Scientist: The target is a DUF7660 domain-containing protein from Bacillota: MDILERAGTVESREDMVQFISHLIKDYQQNKKEWANMSLEEFLSGMESWIEDCDNMLADLEGVDWNLFATILIAGSRYE

The starting nanobody, numbered sequentially rather than by an antibody scheme, is: QVQLQESGGGLVQAGGSLRLSCAASGNTYNILIMGWYRQAPGKEREFVAAILVGGRTNYADSVKGRFTISRDNAKNTVYLQMNSLKPEDTAVYYCASEPNGYWGQGTQVTVSS

The predicted pose of the binder on its target:
Amino acid sequence: MDILERAGTVESREDMVQFISHLIKDYQQNKKEWANMSLEEFLSGMESWIEDCDNMLADLEGVDWNLFATILIAGSRYE
Amino acid sequence: QVQLQESGGGLVQAGGSLRLSCAASGNTYNILIMGWYRQAPGKEREFVAAILVGGRTNYADSVKGRFTISRDNAKNTVYLQMNSLKPEDTAVYYCASEPNGYWGQGTQVTVSS
């Protein structure tokens, strides 16, 4: 199961711990999918993606584990 | 580059249903949210629905309870099931990934009374 499919399974604290473990392995094993490889690039990817989702995120009922997992993926690859 | 291709539009009577599809192709590794906008003649384009790669959804108030967005991550395809259609839903529907700036060419939906 690739890292994008795994985001759909993240609904709890325990799921997030496992997801982050898989994200670390994804970094180690799928580097060409990681446009953002430095800490600064990763944080910038998260920031920019959140900012650029004006209407599509604007009216959500708060942050859940699923959205948090998606933001972490954006850190890895959103430019 | 990424290309978004809509399909499934058409003419339907009020109270009817349509299912729109949007297939994404190309280098899609950084497309983490997709959704739909619509634009009726003489009106501004408005947000309809969006879905995260993880499955979380967001809907405009005007379509809640009637429209359902879903996705197939393996096919990079997003679907909009439109039920209980009304004449005011008549518009060109555009598939989009808003943060990436990707837009389809649109598909016409016409709801007759």
């Amino acid at each position: 199961m690739d890292i994008l499919e795994r985001a759909g399974t993240v609904e709890s604290r325990e799921d997030m711990v496992q997801f982050i473990s898989h994200l670390i392995k994804d970094y180690q094993q799928n580097k060409k999918e990681w446009a953002n490889m430095s800490l600064e690039e990763f944080l910038s990817g998260m920031e920019s993606w959140i900012e650029d989702c004006d209407n599509m995120l604007a009216d959500l009922e708060g942050v859940d584990w699923n959205l948090f997992a998606t933001i972490l993926i954006a850190g890895s690859r959103y430019e | 580059q990424v290309q978004l291709q809509e399909s499934g539009g058409g003419l339907v009577q009020a109270g009817g249903s349509l299912r729109l599809s949007c297939a994404a192709s190309g280098n899609t590794y950084n497309i983490l949210i997709m959704g739909w906008y619509r634009q009726a003649p003489g009106k501004e384009r408005e947000f309809v629905a969006a879905i995260l790669v993880g499955g979380r959804t967001n809907y405009a108030d005007s379509v809640k309870g009637r429209f359902t967005i879903s996705r197939d991550n393996a096919k990079n395809t997003v679907y909009l099931q439109m039920n209980s259609l009304k004449p005011e839903d008549t518009a060109v529907y555009y598939c989009a990934s808003e943060p990436n700036g990707y837009w389809g060419q649109g598909t016409q939906v016409t709801v007759s009374s």

Where does it sit?

Colleague: On a mostly helical surface, where hydrophobic target residues W49, M56, L60 and I73 are bordered by D54, D64 and R77. All structures and binding outcomes here are computed, not measured.

Scientist: The first trial swaps L to E at position 32 and I to T at 33, in CDR1. L32 touches target W49, I73 and A74; I33 touches target W49, M56 and L57.

Colleague: The calculation strongly disfavors it. Binder E32 finds no steady partner, and T33 keeps only target M56. Polar side chains probably suit this greasy patch poorly.

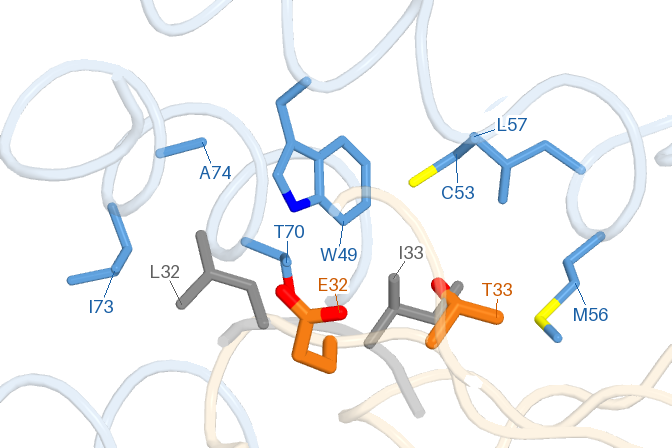
Swaps at 32 and 33 near target W49 and I73, with old side chains gray, new ones orange and target residues blue. The close-ups each come from a single predicted structure, whose polar contacts are dashed; only those that persist from model to model count as bonds in the text.

Scientist: What about Y to F at 29, G to L at 54 and N to H at 100? Y29 contacts target R77 and E79, G54's backbone bonds to target N66, and N100 grazes target Y78.

Colleague: That is expected to enhance affinity, and all three enter the baseline. Binder F29 stays against target R77, and H100 remains peripheral. In CDR2, L54 keeps the backbone bond and reaches target A69 and I73. That hydrophobic packing may help, though no swap is isolated.

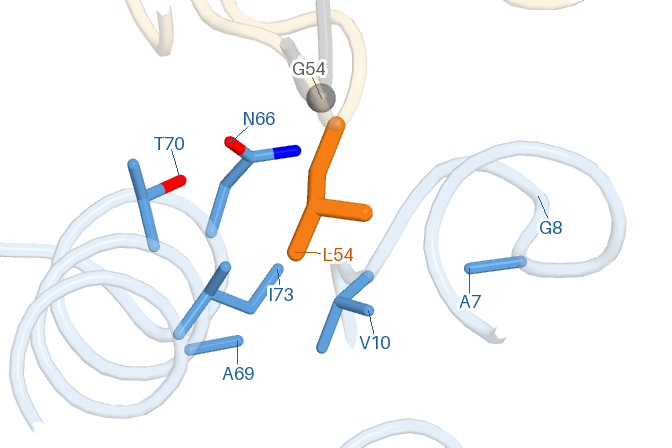
G to L at 54, beside target N66, A69 and I73.

Scientist: Take G to Y at 35, R to K at 56 and A to I at 96. G35 and A96 skim target M56; R56 touches target L60, bonds to G62 and N66, and forms a salt bridge with D64.

Colleague: It is heavily disfavored, and the pose shifts. Binder K56 retains the salt bridge but loses the other hydrogen bonds. Both enlarged residues meet target M56, possibly crowding it.

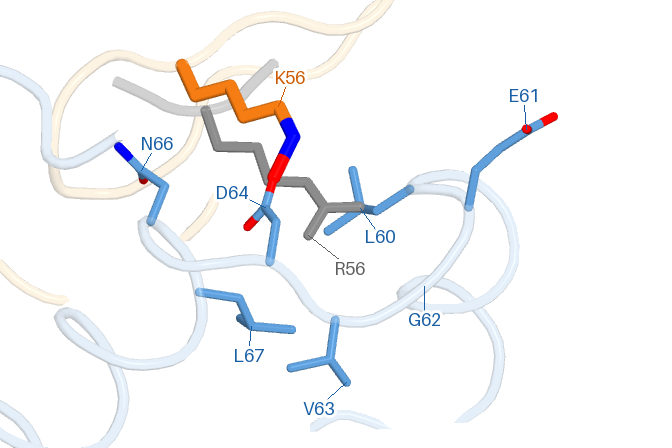
R to K at 56, near target G62, D64 and N66.

Scientist: And F to D at 29 with G to E at 55? F29 lies against target R77, while G55 brushes target N66.

Colleague: Predicted affinity is essentially unchanged, so the baseline stays. Binder D29 has no stable contact, but E55 reaches target T9, and framework Y37 and F47 meet target D59. Gains may offset losses.

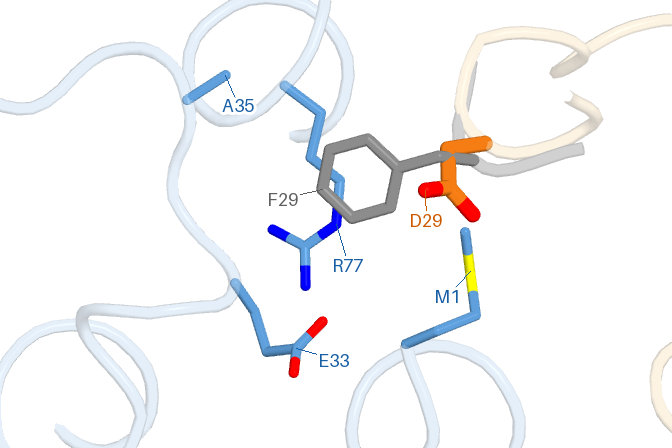
F to D at 29, with target R77.

Scientist: Suppose we swap N to S at 30, L to G at 54 and E to V at 98. N30 touches target Y78, and L54 target A69 and I73. E98, in CDR3, bonds to target N55 and M56, near the like-charged D54.

Colleague: This is expected to reduce affinity. Binder S30 and G54 lose their packing, while V98 trades hydrogen bonds for contact with target D52, C53 and Y78. Any of those losses could matter.

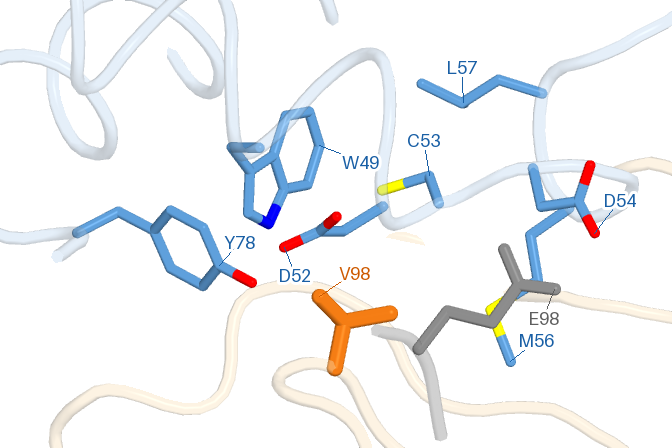
E to V at 98, near target D52, C53 and Y78.

Scientist: How about A to K at 50, E to D at 98 and P to R at 99? A50 and E98 touch target M56, and P99 rests on target W49, D52, C53 and Y78.

Colleague: The calculation is strongly against it and yields no reliable pose. Long, charged side chains may fit badly against target M56 and W49.

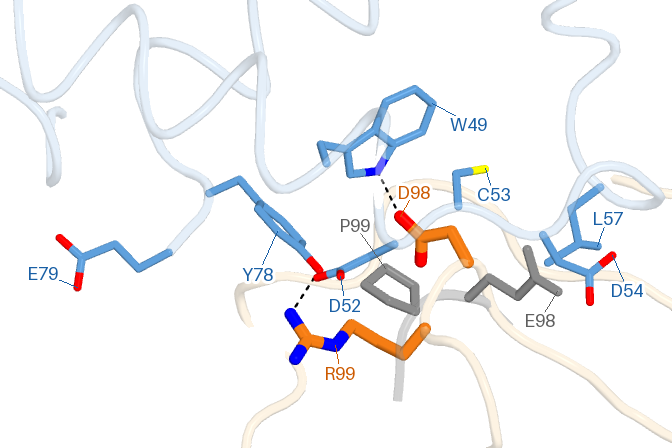
Swaps at 98 and 99, near target W49, D52 and Y78.

Scientist: Consider I to W at 33, R to K at 56 and E to F at 98. I33 and E98 contact target M56, and R56 pairs with target D64.

Colleague: Again it is sharply disfavored, with the placement uncertain. Two large rings might overfill the space around target M56.

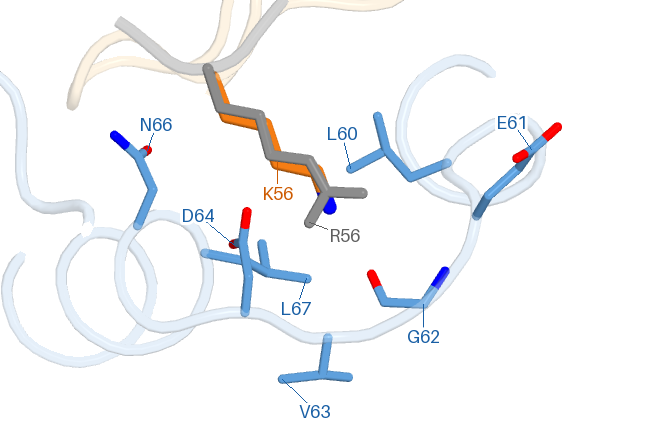
R to K at 56, overlaid on the earlier pose near target G62 and D64.

Scientist: What of G to D at 55 and A to N at 96, which only graze target N66 and M56, respectively?

Colleague: Expect greatly reduced affinity, with no dependable pose. Such faint contacts don't explain it.

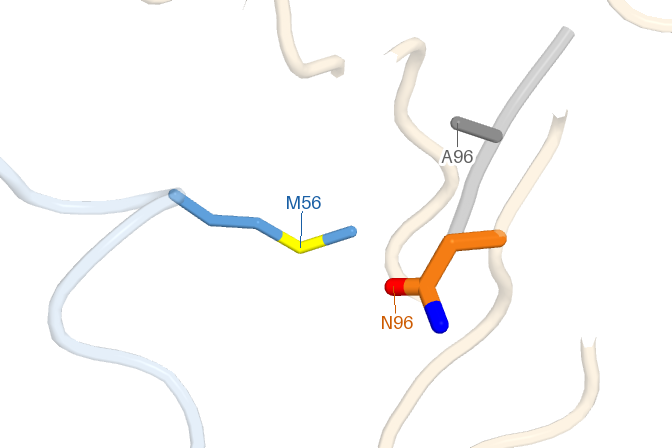
A to N at 96, beside target M56.

Scientist: This trial has I to L at 33, M to V at 34 and R to W at 56. I33 touches target M56, M34 barely does, and R56 bonds to target G62, D64 and N66.

Colleague: It is strongly disfavored. Binder L33 gains contacts and V34 stays marginal, while W56 merely rests on target V63 and N66. Losing arginine's charge and hydrogen bonds is a plausible cause.

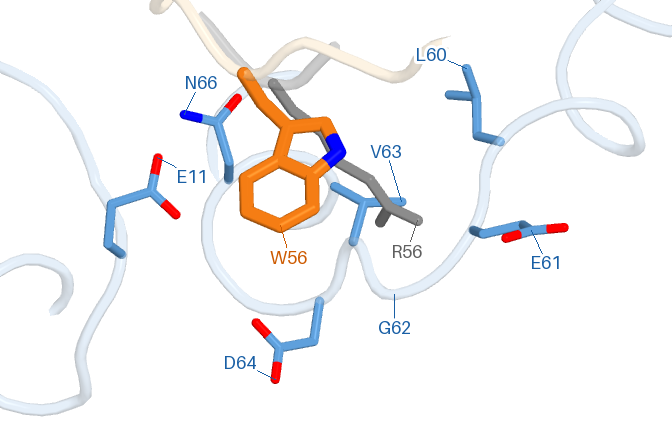
R to W at 56, near target V63, D64 and N66.

Scientist: And L to I at 32 with E to G at 98? L32 sits on target W49, I73 and A74; E98 bonds to target N55 and M56.

Colleague: A large reduction in affinity is predicted. The pose moves, binder I32 leaves its patch for target L4, and G98 hardly touches anything. Isoleucine branches nearer the backbone, so shape may matter as well as hydrophobicity.

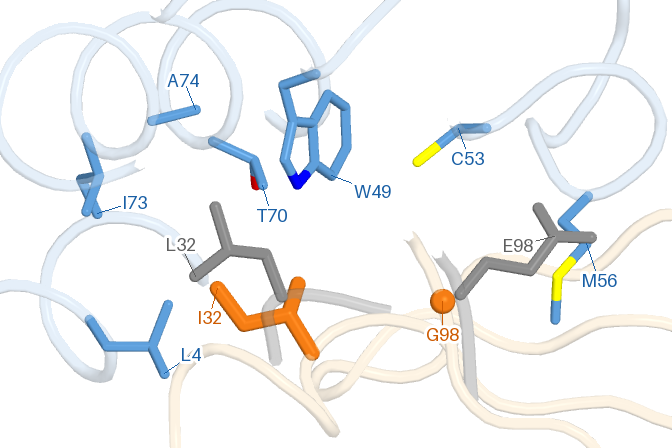
Swaps at 32 and 98, with target L4, W49, M56 and I73.

Scientist: What if E to G at 98 comes with P to L at 99? That changes the residue near target D54 and the proline on target W49, D52, C53 and Y78.

Colleague: The calculation favors it, and both swaps join the baseline. Binder L99 touches target Y78, and F29 gains target I3, L4 and I73. Removing a repulsive charge and freeing the loop may help. Since G98 appears in both trials, either I32 hurt the previous one or G98 needs L99.

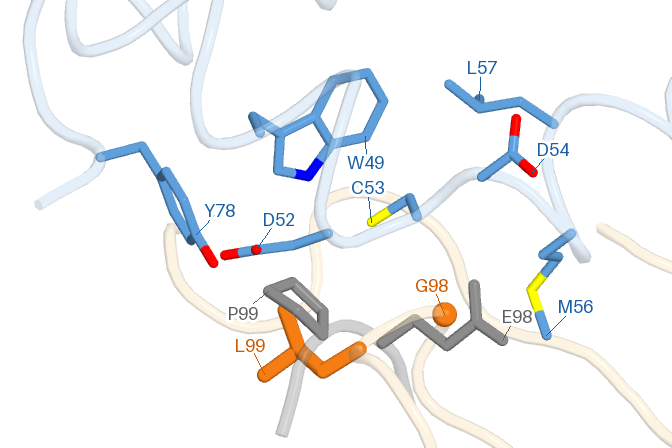
Swaps at 98 and 99, near target D52, D54 and Y78.

Scientist: Now take L to Q at 54 and H to Y at 100. L54 covers target A69 and I73, and H100 now has a backbone bond to target D52.

Colleague: That is heavily disfavored, and no trustworthy pose emerges. Glutamine may be too polar there, though tyrosine could also be responsible.

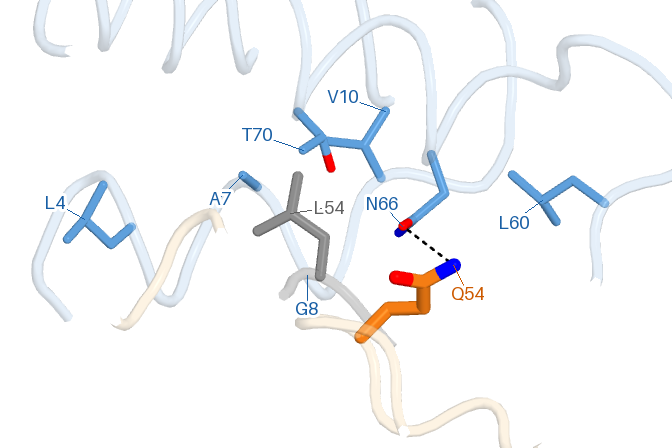
L to Q at 54, near target N66 and T70.

Scientist: How do V to T at 53, L to S at 54 and N to I at 58 fare? V53 touches target L4, L54 target A69 and I73, and N58 bonds to target D59's backbone.

Colleague: They are expected to reduce affinity greatly, and the pose is unresolved. Two hydrophobic residues turn polar and a hydrogen-bonding amide disappears, plausibly mismatching CDR2.

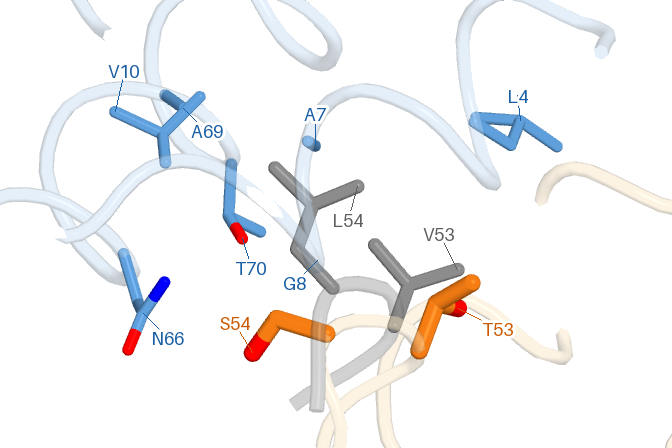
Swaps at 53 and 54, near target L4 and A69.

Scientist: What about G to V at 35 and G to S at 55? These glycines scarcely reach target M56 and N66, respectively.

Colleague: The pair is strongly disfavored, without a credible pose. The contacts offer no explanation.

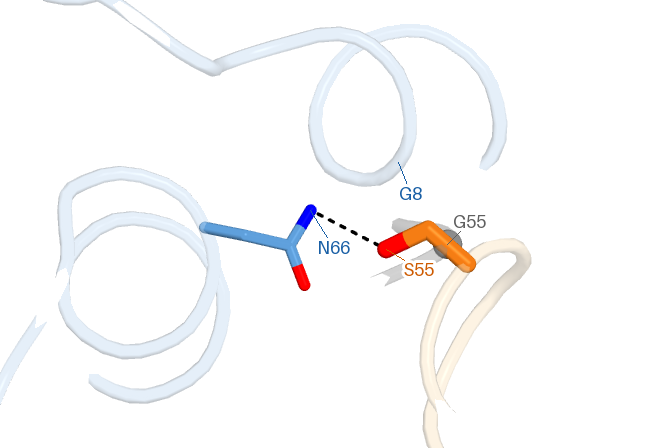
G to S at 55, near target G8 and N66.

Scientist: And F to Y at 29 with N to D at 30? F29 contacts target I3, L4, I73 and R77; N30 skims target Y78.

Colleague: Enhanced affinity is expected, and this becomes the baseline. Binder Y29 keeps that packing and adds hydrogen bonds to target D2 and R77, while D30 has no lasting partner. The hydroxyl likely helps, though it isn't tested alone.

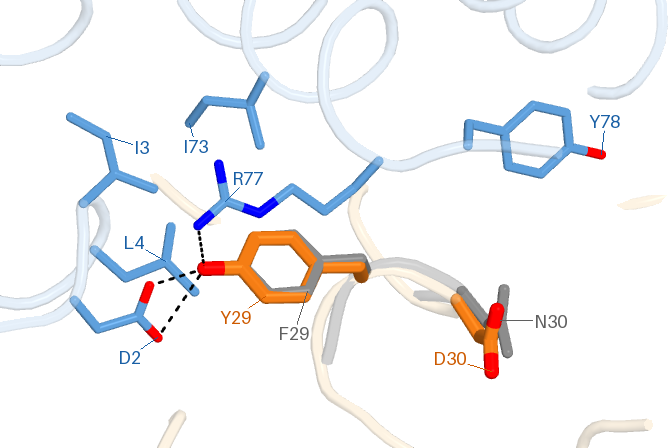
Swaps at 29 and 30, near target D2, L4 and R77.

Scientist: Consider L to W at 52, G to F at 98 and H to N at 100. L52 touches target L60, N66, L67 and T70, G98 grazes target M56, and H100 bonds to target D52 and D54.

Colleague: Predicted affinity falls steeply. The pose shifts, binder W52 and F98 both meet target M56, and N100 loses its bonds. The added bulk may displace the binder.

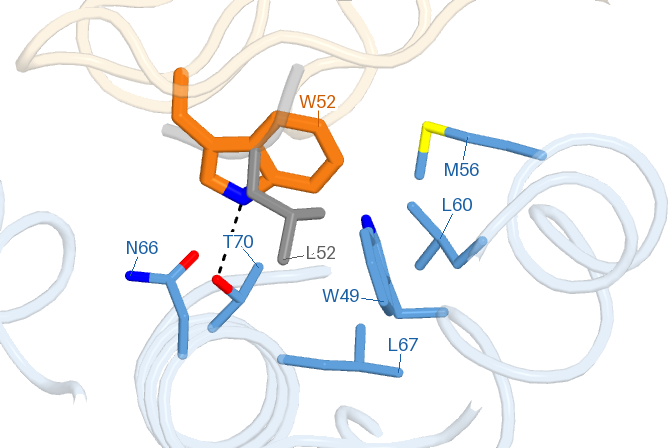
L to W at 52, near target M56, L67 and T70.

Scientist: What about G to S at 55 with G to E at 98? G55 brushes target N66, and G98 target D52, C53 and M56.

Colleague: The calculation strongly disfavors it. Binder S55 stays marginal, and E98 touches target M56 without regaining its hydrogen bonds. Acidic neighbors may repel the glutamate, but S55 also features in an earlier disfavored pair.

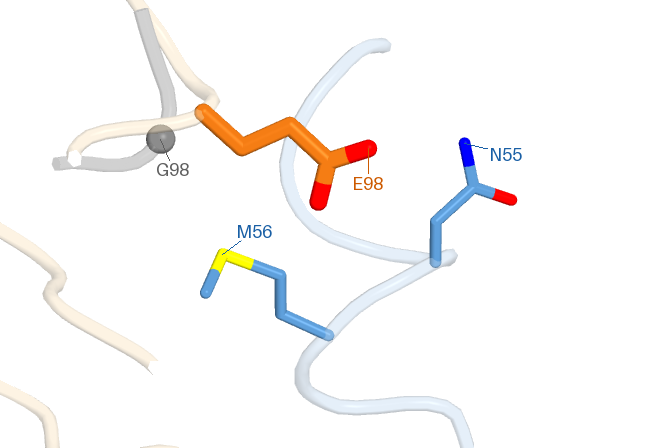
G to E at 98 near target N55 and M56, with the old binder overlaid on the new pose.

Scientist: Which design comes out best?

Colleague: The baseline carrying D30, L54, G98, L99 and H100, with Y29 restored. It has a confidently modelled interface and is expected to bind far better than the start: QVQLQESGGGLVQAGGSLRLSCAASGNTYDILIMGWYRQAPGKEREFVAAILVLGRTNYADSVKGRFTISRDNAKNTVYLQMNSLKPEDTAVYYCASGLHGYWGQGTQVTVSS

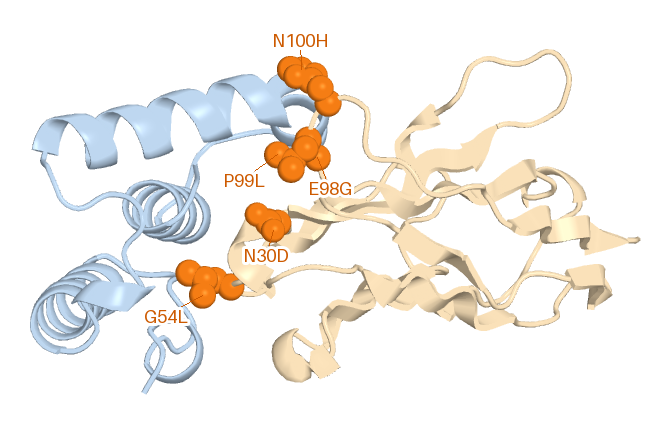
The final complex, target pale blue and binder pale orange, with side chains changed from the start as orange spheres.

Scientist: So what does this target want?

Colleague: The predictions favor an aliphatic center: binder L32 and I33 on target W49, L52 on target L67 and T70, V53 on target L4, and L54 on target A69 and I73. At the edges, they favor binder Y29 bonding to target D2 and R77, R56 pairing with target D64, N58 bonding to the target backbone, and H100 engaging target D52 and D54. Binder G98 with L99 suits CDR3.

They disfavor designs that put polar residues in the center, add bulk around target M56, or replace binder L32 or R56, even conservatively. Because the swaps come in groups, each single-position preference remains an inference.